# Side-chain chemistry of an antibody interface with COX assembly mitochondrial protein

A helical surface rich in charged and polar groups poses a difficult problem for a binder. Such groups are well solvated, and covering them costs energy unless the binder replaces the water with suitable partners. The site examined here, on COX assembly mitochondrial protein, was of this kind: largely helical, with many carboxylates interspersed with hydroxyl groups and small nonpolar patches. The binder was an antibody Fv.

The target sequence was: MESVCSTAEEPKLRHVEKDILIPKIMKDKAKELCSEQVKDFTKCCKDTGFLMVIKCQKENKLLKECLTGYYSDPAFYEECKAEYLKTREEHRAAQGVPHQEHSTSS

The starting design was: VH: QVQLQESGPGLVKPSQTLSLTCTVSGYLSIDNKAWNWIRQHPGKGLEWIGYIVSEESIVYNPSLKSRVTISRDTSKNQFSLKLSSVTAADTAVYYCARLPPHGAYWGQGTLVTVSS VL: DVVMTQSPLSLPVTLGQPASISCRSSQSLLSRNGVNLLEWFQQRPGQSPRLLIYGASTRASGVPDRFSGSGSGTDFTLKISRVEAEDVGVYYCYQGFQLSRTFGQGTKLEIK

All structures and outcomes came from a computational model of the interface, and none was checked by experiment. Binder residues carry the prefix H: for the heavy chain or L: for the light chain, while target residues have no prefix. Numbering is sequential along each chain and follows no antibody convention. Each variant was made from the running best, initially the starting design, and compared with it.

## CDR-H1 and the light-chain loops, from S72 to E79

The first substitution was H:A34R in CDR-H1, where the alanine rested against target E79 and formed a backbone hydrogen bond with it. The variant came out far behind in the prediction, and the model could not place it reliably on the target. Although arginine might seem a natural partner for glutamate, this position probably lacked room for so long a side chain.

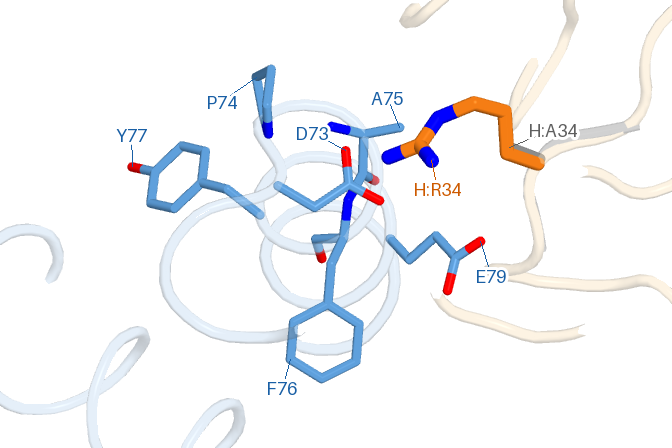
H:A34R laid onto the earlier design's pose near target A75 and E79, with the old side chain in gray, the new one in orange and target residues in blue. Throughout, dashed lines are the polar contacts of just the one model drawn; the text counts only contacts that most of the models share.

H:A34L/L:L99F put leucine in place of the same alanine and enlarged the CDR-L3 leucine that lay against target P74. The calculation strongly disfavored the pair. No dependable binding geometry emerged. Crowding at H:34 was again plausible, but the added ring at L:99 could also have been responsible.

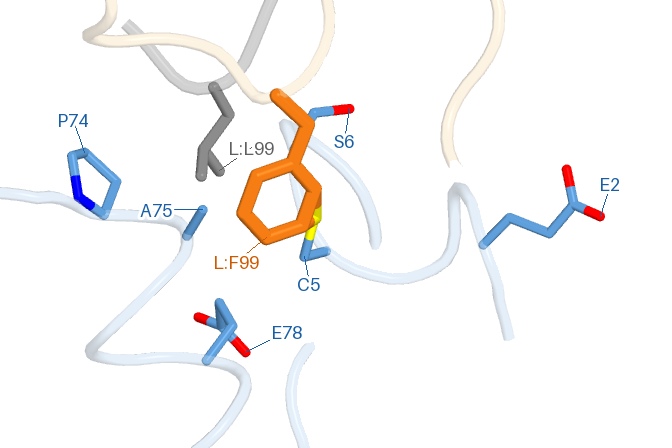
L:L99F with target residues including P74, A75 and E78.

In CDR-L1, L:S31A changed a serine that was hydrogen-bonded to target S72. Computed binding fell sharply, and the arrangement of the complex became uncertain. Because alanine differs from serine only by the hydroxyl, the result suggested that this hydrogen bond helped to position the light chain.

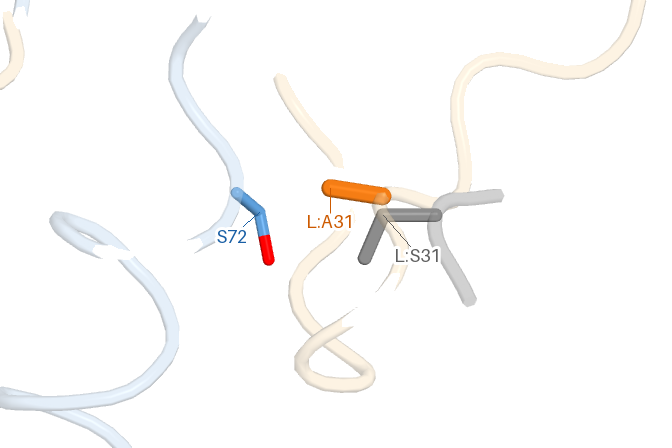
L:S31A laid onto the earlier design's pose beside target S72.

## Charged side chains in CDR-H2 and CDR-H1

H:E56D shortened an acidic CDR-H2 side chain that only grazed target E9. The prediction was essentially unchanged, and the starting design remained the running best. The aspartate lay near another negative charge, target E10, so the substitution apparently traded one unproductive acidic neighbor for another.

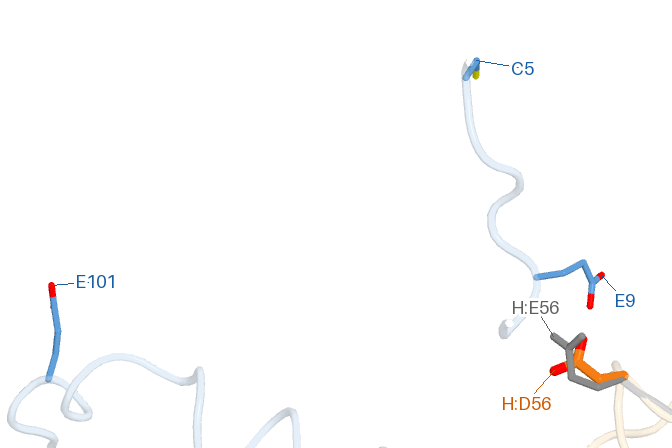
H:E56D with target C5, E9 and E101.

H:K33L replaced a CDR-H1 lysine that sat close to target K29. This variant came out ahead in the prediction and became the running best. The leucine made only glancing contact with E79, so the gain more likely arose from relieving repulsion between the lysines than from new packing.

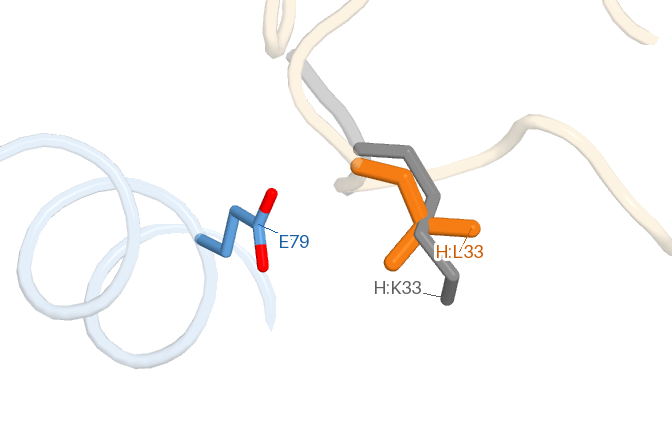
H:K33L beside target E79.

## CDR-H1 and CDR-L3 along the helix from P74 to K86

With H:K33L in place, H:A34N/L:Q98F altered the alanine against E79 together with a CDR-L3 glutamine that brushed P74. By the model, the variant was much less likely to bind. It had no trustworthy pose, and the effects of the two substitutions could not be separated. Still, charged, nonpolar and neutral polar replacements for H:A34 had now all appeared in strongly disfavored variants, consistent with a limit on size.

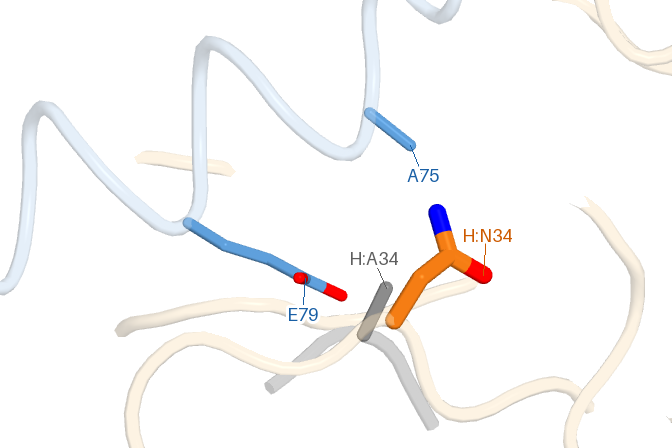
H:A34N laid onto the earlier design's pose with target A75 and E79.

H:N32L exchanged an asparagine lying against target A82 and E83 for a nonpolar residue of similar size. It was predicted to destabilize the complex severely. The model settled on no clear arrangement, but one reasonable inference was that leucine could not replace the polar amide beside the E83 carboxylate.

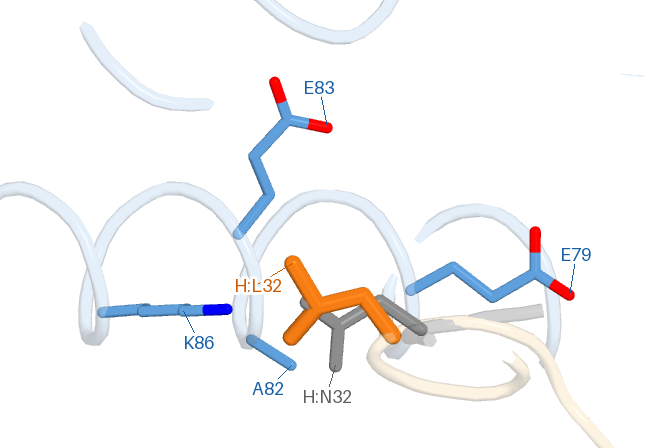
H:N32L with target E79, A82, E83 and K86.

H:S29D/L:L99S introduced a charge at a CDR-H1 serine with no persistent target contact, and put a small polar residue in place of the leucine on P74. This pair fell well behind the running best in the prediction and could not be positioned with confidence. Loss of nonpolar contact with the proline ring was a likely cause, although an effect of the new aspartate could not be excluded.

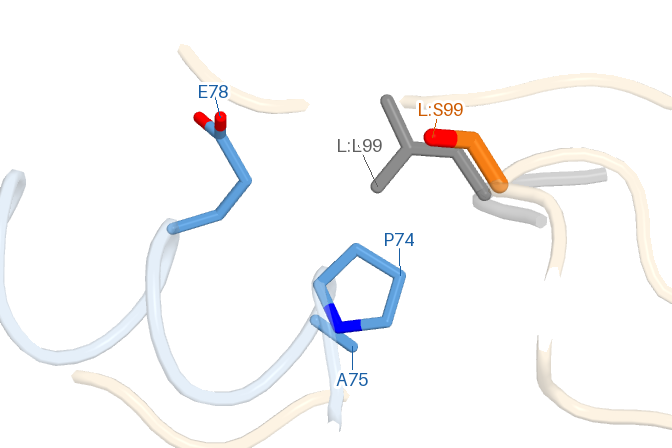
L:L99S laid onto the earlier design's pose with target P74, A75 and E78.

H:D31K reversed the charge of the CDR-H1 aspartate that formed a salt bridge with target K86. Computed binding dropped steeply, leaving no reliable pose. The substitution presumably turned an attraction into a repulsion, creating the kind of lysine pairing that H:K33L had removed.

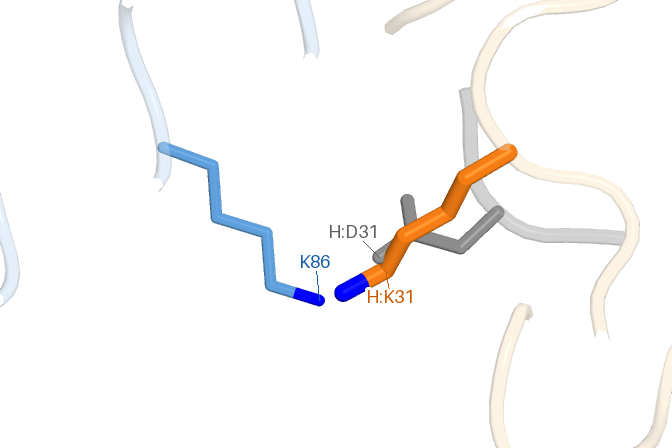
H:D31K laid onto the earlier design's pose beside target K86.

## The light-chain loops and CDR-H2, from E65 to E78

L:V35I added one carbon to a CDR-L1 valine that rested on target T68. The calculation showed no real preference, and the valine was kept. Isoleucine maintained the contact with T68 and also reached E65, but extra hydrocarbon beside a glutamate apparently offered little.

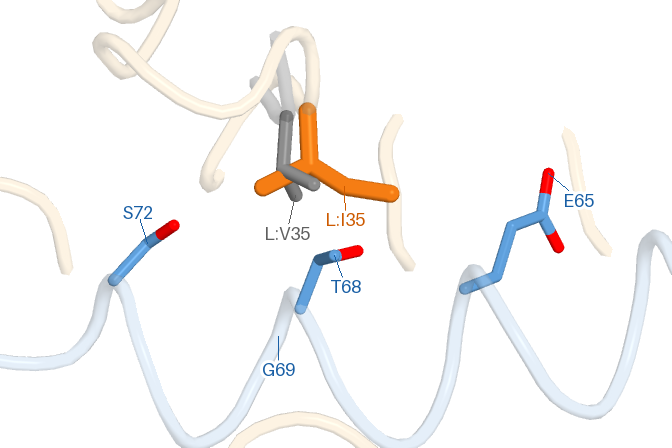
L:V35I with target E65, T68, G69 and S72.

L:S31L/L:G96L placed leucines at the serine bonded to S72 and at a CDR-L3 glycine in faint contact with D73 and P74. Binding became far less likely, by the model, and no well-defined complex was obtained. Like alanine before it, leucine at L:31 lacked the hydroxyl, which may have been enough to explain the result. A bulky replacement for glycine could also have strained CDR-L3.

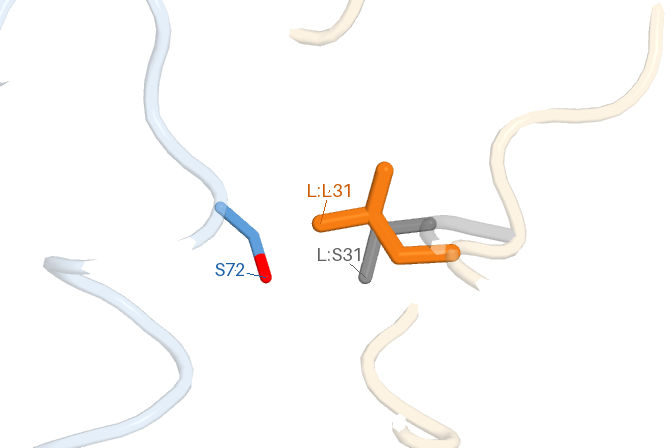
L:S31L laid onto the earlier design's pose beside target S72.

H:S57F/L:T58S changed a CDR-H2 serine hydrogen-bonded to target E78 and a CDR-L2 threonine that lightly touched E65. The combination was heavily disfavored by the calculation. Phenylalanine lay against E78 without the hydrogen bond, while the serine at L:58 kept the marginal contact with E65. Covering a carboxylate while removing its polar partner seemed the likelier cause, though neither substitution was tested alone.

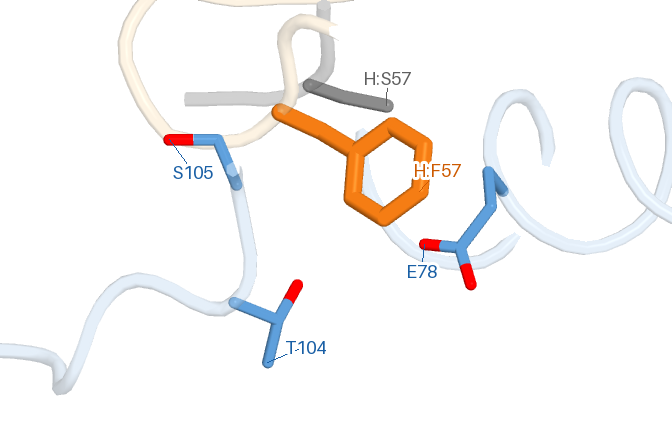
H:S57F with target E78, T104 and S105.

## CDR-H3 and the surface around Y70 and E79

H:G103R placed arginine at a CDR-H3 glycine that had no consistent contact with the target. Computed binding went up, and the substitution joined H:K33L in the running best. The arginine found no lasting partner in this variant either, so the contacts did not explain the gain. General attraction to the acidic site and a change in loop conformation were both possible.

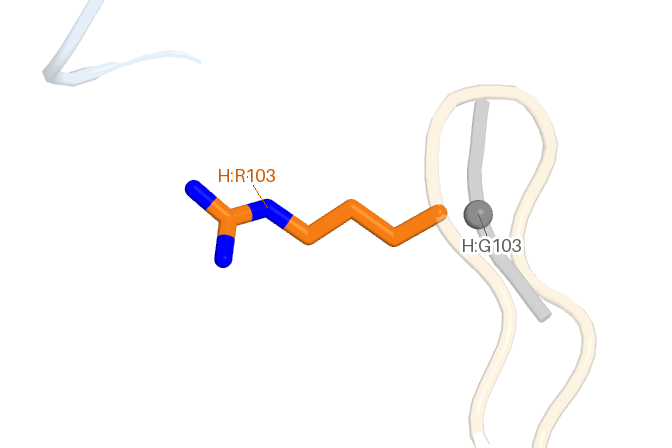
H:G103R, with no target residue near enough to be drawn.

H:P100L/L:L37M replaced a CDR-H3 proline lying against target Y70 and a CDR-L1 leucine lying against S72. The pair was predicted to stabilize the complex, and both substitutions were carried forward. H:L100 stayed on Y70, while L:M37 touched D73 as well as S72. Leucine may have fitted the aromatic ring better, or flexible methionine may have followed the surface more closely, but neither could be credited separately.

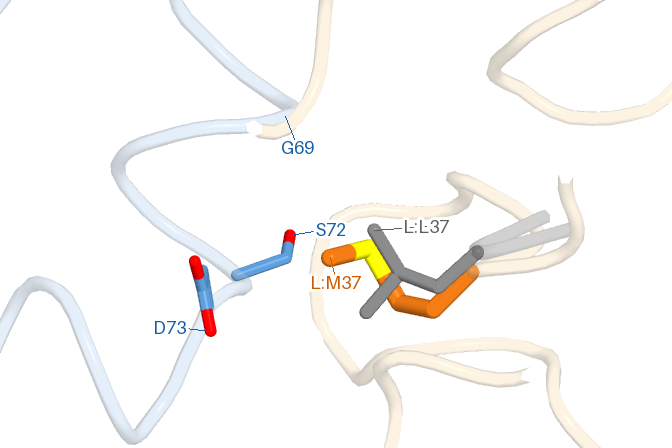
L:L37M with target G69, S72 and D73.

H:R98N put a short neutral amide in place of the CDR-H3 arginine that formed a salt bridge with E79. The variant came out behind in the prediction, and the arginine was retained. Asparagine made no sustained contact with the target, and a hydrogen bond between H:N32 and E83 also disappeared. The salt bridge therefore may have helped to seat CDR-H1 in addition to its direct contribution.

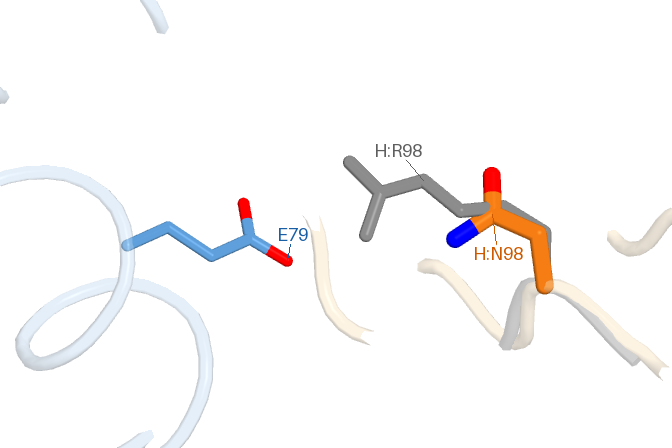
H:R98N beside target E79.

## The interface as a whole

The best design overall carried H:K33L/H:P100L/H:G103R/L:L37M. It came out far ahead of the starting design in the prediction, and its interface was modelled with confidence.

Its sequence was: VH: QVQLQESGPGLVKPSQTLSLTCTVSGYLSIDNLAWNWIRQHPGKGLEWIGYIVSEESIVYNPSLKSRVTISRDTSKNQFSLKLSSVTAADTAVYYCARLLPHRAYWGQGTLVTVSS VL: DVVMTQSPLSLPVTLGQPASISCRSSQSLLSRNGVNMLEWFQQRPGQSPRLLIYGASTRASGVPDRFSGSGSGTDFTLKISRVEAEDVGVYYCYQGFQLSRTFGQGTKLEIK

In this complex, H:R103 formed a salt bridge with target E36, a partner it had lacked when first introduced. Its neighbor H:H102 lay against C66 and Y70 and was hydrogen-bonded to Y70 and to the backbone of target L33. L:T58 formed a hydrogen bond with E65.

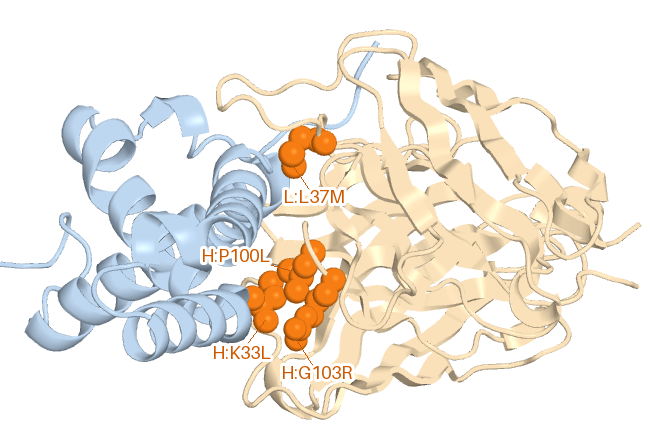
The whole final complex, with the target in pale blue, the binder in pale orange and the side chains that differ from the start as orange spheres.

Overall, the predictions favored a binder that met the target's charges with opposite ones: aspartate at H:31 for K86, and arginines at H:98 for E79 and at H:103 near E36. They also favored compact polar side chains, namely serine at L:31 for S72, asparagine at H:32 for E83 and, less certainly, serine at H:57 for E78. The salt bridge from L:R101 to D73 and the hydrogen bond from L:N33 to S72 fitted this pattern but were never varied.

The favored nonpolar contacts were a small alanine at H:34 against E79 and, on the evidence of paired substitutions only, leucine at L:99 on P74, leucine at H:100 on Y70 and methionine at L:37 across S72 and D73. At H:33, near target K29, neutral leucine was preferred to lysine. The changes to avoid, by these predictions, were enlarging H:34, setting a positive charge against a target lysine, removing a salt-bridge partner, and replacing a hydrogen-bonding side chain with hydrocarbon.